Interviewer: The target is the bacterial UPF0235 protein A2505_02825: MTYLREQADGASVRLSIHVQPKASRTRLAGLHGEALKLCLTSPPVDGKANAAVIKFFAKLFKIPRAAVILTSGEASRDKRLILAGISAAQAEAVLRPLLNPKLTPHADHEAY

The starting minibinder is: SEEEEDEEMREAIRIILRILRRLLRRGLSPAARRTAREYKRIFLRYMRDRAAGNRDLVRELERLWREFERQ

In silico complex, binder last:
Amino acid sequence: MTYLREQADGASVRLSIHVQPKASRTRLAGLHGEALKLCLTSPPVDGKANAAVIKFFAKLFKIPRAAVILTSGEASRDKRLILAGISAAQAEAVLRPLLNPKLTPHADHEAY
Amino acid sequence: SEEEEDEEMREAIRIILRILRRLLRRGLSPAARRTAREYKRIFLRYMRDRAAGNRDLVRELERLWREFERQ
């Protein structure tokens, strides 16, 4: 399963997250399997960790924290959340640059 | 601050209501009904946890959900 699934409303997405604890700062760090890897500064399985996950995605997508809904994994490193009001296209536009840093294609820029 | 939390909560309420209305307009398939119930349940639990001391916002949400359910 991919980390991003459009919901039946056509206006929300579900994200699959894997939390990596004890990082120096909170940031997205690529993928863990099919999930987004999110580094946190706190332990991954308490209320502070869940609040940090919600805060991070609310800030990243510029939506209210209440619109970030943790639907599973409250006591797990593997969490799922809904971003209410964010379409799949919006989510891809925000996440793709963070997951696939720009590469300089050797063949393409030397096509002459 | 309490004022920023109230405004953030109102914005979230508006977003959720728009989504629920969209789900109902798309039809009442079993999947759409399950999705609508899940969003309502999750959001109402979240609002109870976050809305302590703001009874007007809680009442407004409950009024809008009752109105929505009558459709």
């Amino acid at each position: 399963m991919t980390y991003l699934r459009e919901q039946a409303d056509g206006a929300s997405v579900r994200l699959s997250i894997h939390v990596q604890p004890k990082a120096s700062r909170t940031r997205l760090a690529g993928l863990h399997g099919e999930a987004l890897k999110l580094c946190l500064t706190s332990p991954p399985v308490d209320g502070k960790a869940n609040a940090a996950v919600i805060k991070f995605f609310a800030k990243l997508f510029k939506i209210p924290r209440a619109a970030v809904i943790l639907t599973s994994g409250e006591a797990s490193r593997d969490k799922r959340l809904i971003l209410a009001g964010i379409s799949a296209a919006q989510a891809e536009a925000v996440l793709r640059p963070l997951l696939n840093p720009k590469l300089t294609p050797h063949a393409d820029h030397e096509a002459y | 601050s309490e004022e920023e939390e109230d405004e953030e909560m109102r914005e979230a309420i508006r977003i959720i209501l728009r989504i629920l209305r969209r789900l109902l307009r798309r039809g009442l398939s079993p999947a759409a009904r399950r999705t609508a119930r899940e969003y309502k349940r999750i959001f109402l639990r979240y609002m109870r946890d976050r809305a302590a001391g703001n009874r007007d916002l809680v009442r407004e949400l409950e009024r809008l959900w009752r109105e929505f359910e009558r459709q």

Designer: All the structures and binding outcomes we discuss come from computation, and none is measured.

Interviewer: The first design makes two changes. E8L replaces a helix 1 glutamate that hydrogen-bonds to the backbone of target R65, and F68V a helix 3 residue with no lasting target contact. What happens?

Designer: Predicted binding is improved, and this becomes the parent sequence. L8 packs against R65, while binder I15 moves from target P64 to A66 and A67, and binder I16 meets target I69. This nonpolar packing may outweigh the lost hydrogen bond, though either change could be responsible.

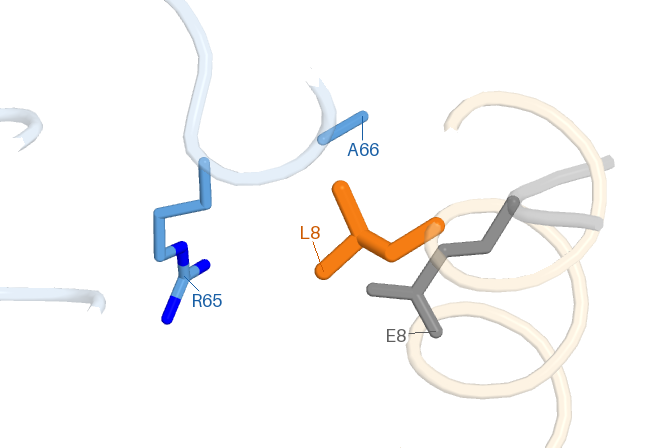
E8L beside target R65 and A66, with the old side chain gray, the new one orange and target residues blue. The close-ups each come from a single predicted structure, whose polar contacts are dashed; the description keeps to bonds found in a majority of the models.

Interviewer: What about I16F with R26E? In helix 1, I16 rests on target I69, and R26 lies against target D9 and hydrogen-bonds to the backbone of target A8.

Designer: Predicted affinity falls, so neither stays. The binder sits differently, with F16 only grazing I69 and E26 out of steady contact. A glutamate may be unwelcome near the acidic D9.

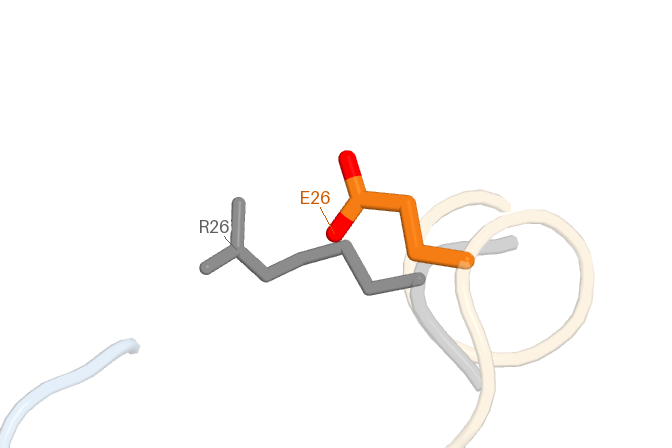
Close-up of the binder's R26E change.

Interviewer: And R22Y with L23F? Binder R22 touches target D9 and A11, and L23 touches target A8 and D9.

Designer: A large predicted loss, with no reliable binding pose. Two aromatic rings might crowd that target loop.

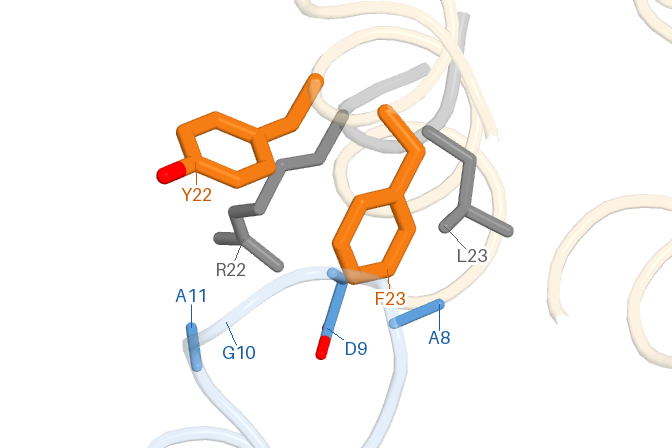
R22Y and L23F with target A8, D9, G10 and A11.

Interviewer: Next come I19V and E38Q. I19 packs against target D9, while E38, in helix 2, just brushes target T71.

Designer: The pair is predicted to impair binding severely, and the binder cannot be placed with confidence. Either the shorter side chain or the lost charge could matter.

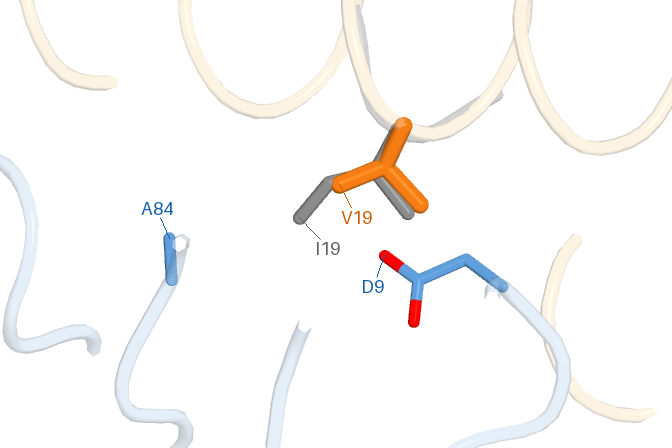
I19V with target D9 and A84.

Interviewer: How does T35E fare? That helix 2 threonine hardly reaches target A8.

Designer: It is predicted to bind more tightly and is carried forward. E35 packs against target Q7 and A8 and hydrogen-bonds to the A8 backbone, although binder R45 loses its bond to the target T71 backbone. The longer side chain probably brings a hydrogen-bond acceptor within reach of the loop.

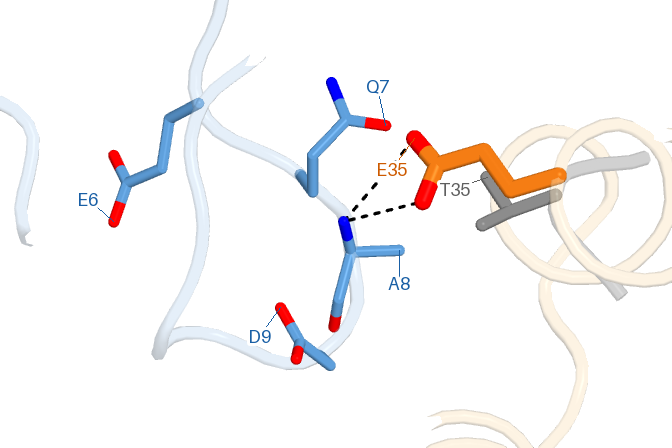
T35E with target E6, Q7, A8 and D9.

Interviewer: Now R26F and G53E. R26 contacts target A8 and D9, and G53 sits in a binder loop without steady target contact.

Designer: Predicted affinity rises, and both join the parent sequence. F26 only skims D9, E53 makes no lasting contact, and binder R22 leaves target A11. The contacts don't explain the gain, but the arginine at 26 appears dispensable.

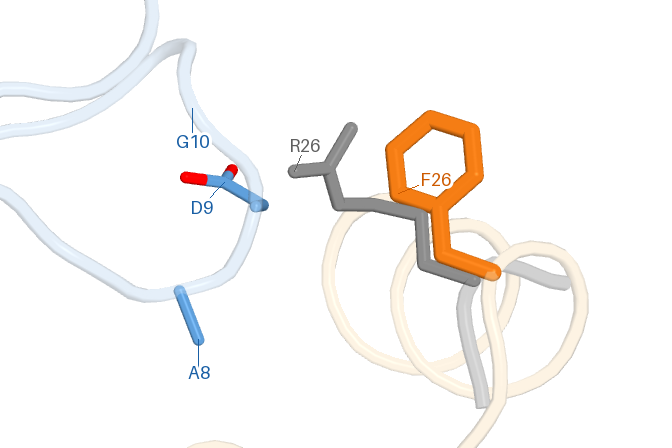
R26F with target A8, D9 and G10.

Interviewer: What of I15F with E38A? I15 lies on target A66 and A67, and E38 is at the edge of target T71.

Designer: Predicted binding is sharply reduced, and no trustworthy pose emerges. Phenylalanine may be too bulky against those alanines, but losing E38 could also account for it.

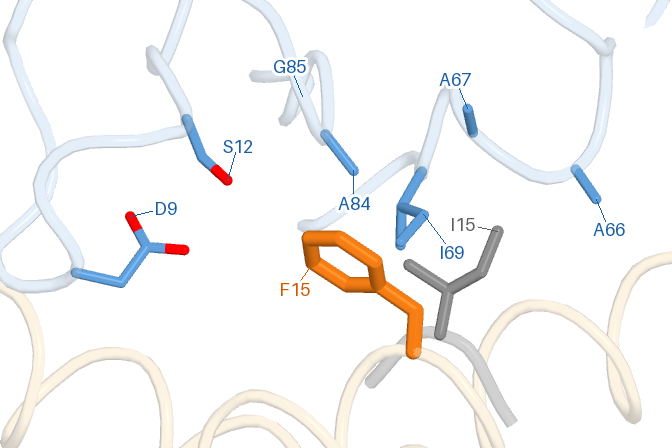
I15F with target D9, S12, A66, A67, I69, A84 and G85.

Interviewer: Suppose R22N goes with E38N. R22 now forms a salt bridge with target D9, while E38 still grazes target T71.

Designer: That design is predicted to bind far more weakly, with its placement uncertain. Asparagine cannot form the salt bridge, though again the changes can't be separated.

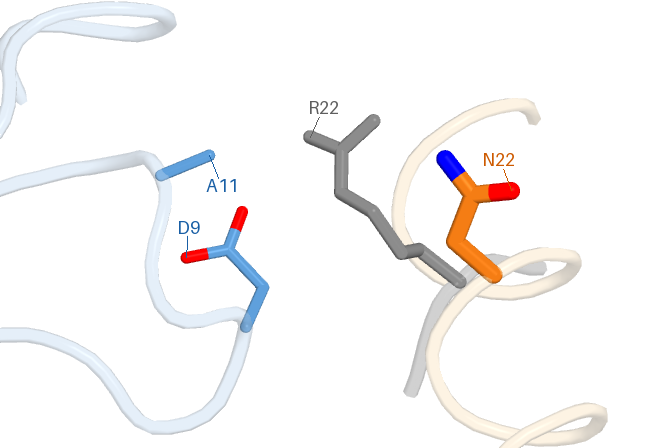
R22N with target D9 and A11.

Interviewer: And E38H alone, at that same marginal contact with target T71?

Designer: Another large predicted loss without a dependable pose. E38 matters more than its contacts suggest, perhaps through its charge or by steadying helix 2. Its replacement could therefore explain the earlier paired losses too.

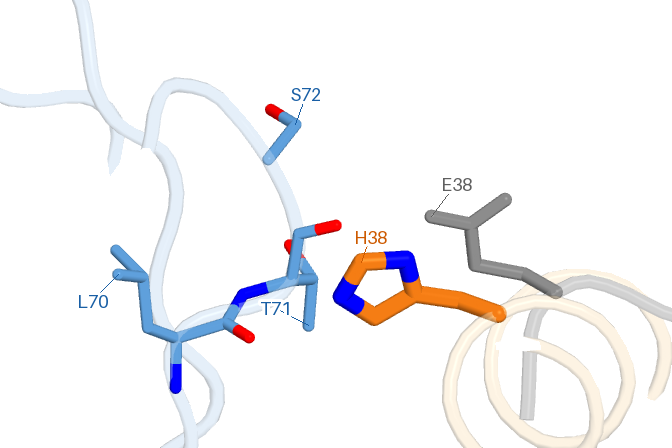
E38H with target L70, T71 and S72.

Interviewer: What does E35A do? The glutamate packs against target Q7 and A8 and bonds to the A8 backbone.

Designer: Predicted affinity falls steeply, and the pose is unresolved. Alanine has neither the reach nor the acceptor atoms, which is the likely cause.

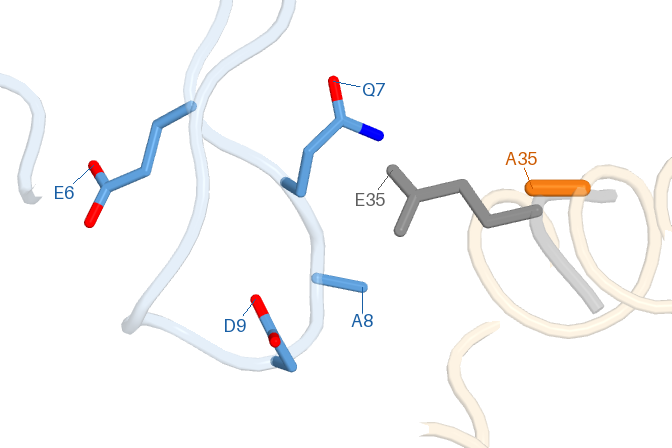
E35A with target E6, Q7, A8 and D9.

Interviewer: Then M9R in helix 1 and S29T in a loop. Neither binder residue has a steady target contact.

Designer: Together they are predicted to improve binding, and both are kept. Neither new residue engages the target, but binder Y46 now packs against target I69 and hydrogen-bonds to the target L70 backbone, while binder L8 leaves target A66. The effect is presumably indirect, perhaps through how the helices settle.

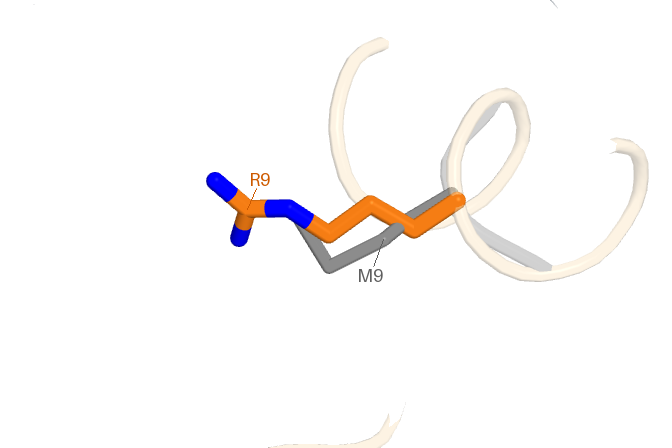
Close-up of the binder's M9R change.

Interviewer: How about E35F, replacing the glutamate that holds target Q7 and A8?

Designer: Predicted binding is greatly reduced, with no convincing pose. A ring offers surface for packing but cannot make the backbone hydrogen bond, so size alone seems insufficient.

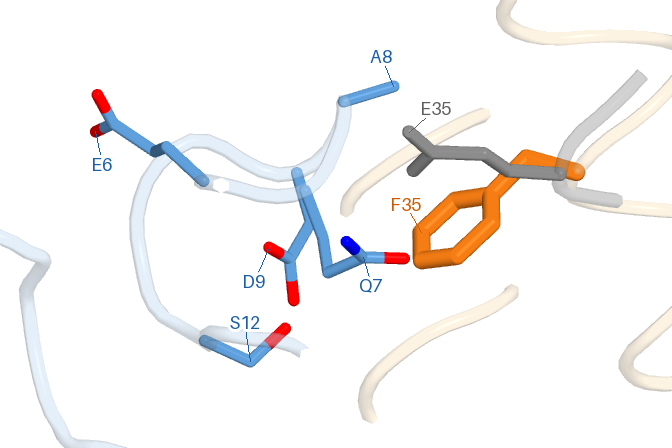
E35F with target E6, Q7, A8, D9 and S12.

Interviewer: R41Q and Y46G are both in helix 2. R41 hydrogen-bonds to the target T71 backbone, and Y46 engages target I69 and L70.

Designer: They bring a large predicted loss. Both positions lose steady contact, though binder Y39 picks up target I82. The long side chains probably anchor the helix to this target strand, and glycine may also loosen the helix itself.

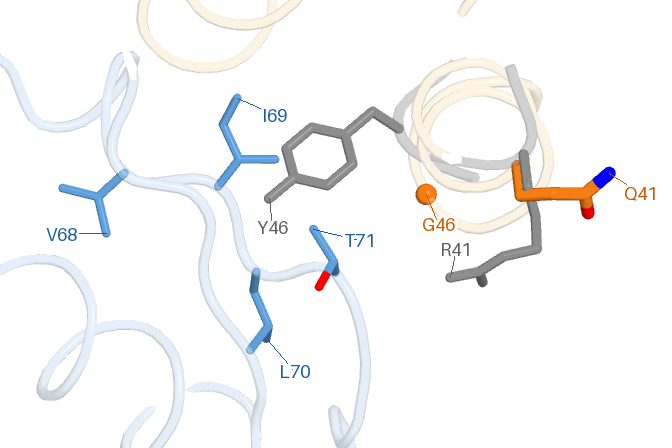
R41Q and Y46G with target V68, I69, L70 and T71.

Interviewer: What about R22Y with E35D? R22 has a salt bridge and a backbone hydrogen bond to target D9, and E35 holds target Q7 and A8.

Designer: The design is predicted to bind much more weakly. Y22 merely packs against A8 and D9, D35 pairs with target R5 instead, and binder I15 slips from target A66 and A67 to A84. Aspartate keeps the charge but may be too short for the original bond, and tyrosine gives up the D9 salt bridge.

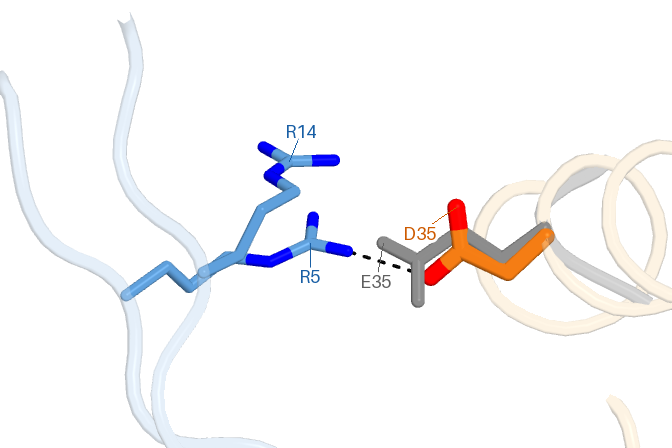
E35D with target R5 and R14.

Interviewer: And I16Q with I42A? These binder isoleucines rest on target I69 and T71, respectively.

Designer: Predicted affinity falls a long way, and no pose is credible. One side chain turns polar and the other shrinks, plausibly stripping nonpolar cover from the strand.

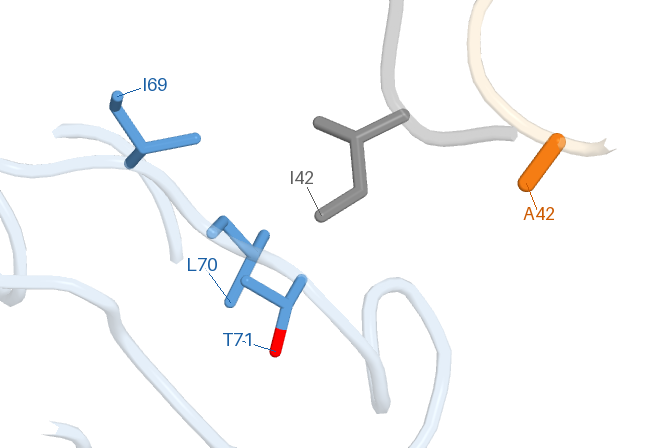
I42A with target I69, L70 and T71.

Interviewer: Next, E35Q and R45G. E35 holds target Q7 and A8, while R45 bonds to the backbone of target L70 and T71 and touches target E74.

Designer: The pair is predicted to impair binding heavily. Q35 still hydrogen-bonds to the loop, at target A8 and D9, but G45 has no steady contact, and binder I16 and Y46 both leave target I69. That points toward the missing arginine, without clearing the glutamine.

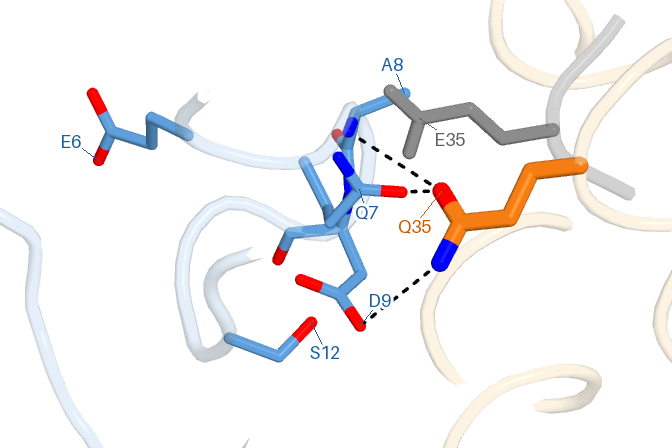
E35Q with target E6, Q7, A8, D9 and S12.

Interviewer: What happens with E11Y and I19L? Binder E11 lies against target A66, and I19 against target D9.

Designer: A large predicted loss, leaving the pose in doubt. Leucine branches differently from isoleucine and tyrosine adds bulk, so either might spoil the fit.

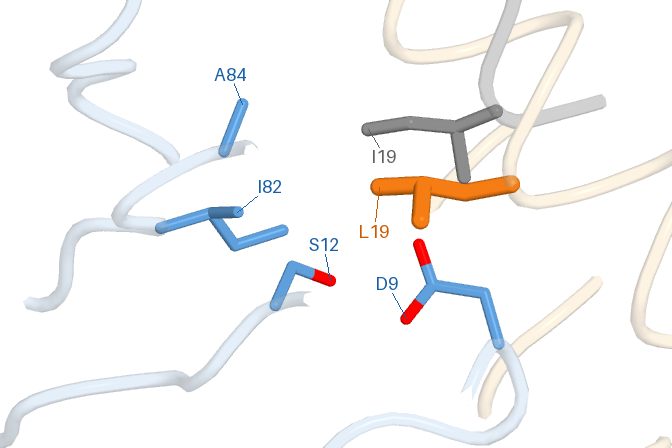
I19L with target D9, S12, I82 and A84.

Interviewer: Which design comes out best overall?

Designer: The one carrying E8L, M9R, R26F, S29T, T35E, G53E and F68V. It has a confidently modelled interface and is predicted to bind far more tightly than the start.

Its sequence is: SEEEEDELRREAIRIILRILRRLLRFGLTPAARREAREYKRIFLRYMRDRAAENRDLVRELERLWREVERQ

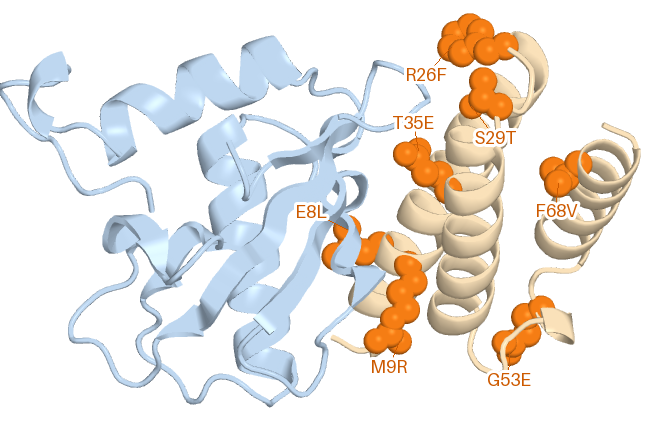
The whole final complex, with the target pale blue, the binder pale orange and side chains that differ from the start as orange spheres.

Interviewer: So what does this target want from a binder?

Designer: The predictions favor nonpolar, non-aromatic side chains along helix 1, with L8, I15 and I16 covering target R65, A66, A67 and I69. At the target's Q7 to D9 loop, they favor binder I19 and L23 for packing, a positive R22 for the salt bridge, and glutamate at 35 to reach the backbone. In helix 2, they favor long hydrogen-bond donors at R41, R45 and Y46 along the target L70 and T71 backbone, with I42 packing alongside and E38 retained despite its slight contact.

They argue against alanine or phenylalanine at binder position 35 and histidine at 38. With less certainty, because the changes come in pairs, they also disfavor aromatic rings at 11, 15, 16, 22 or 23, reshaping I19, acid at 26, and trimming the helix 2 side chains that grip the target strand.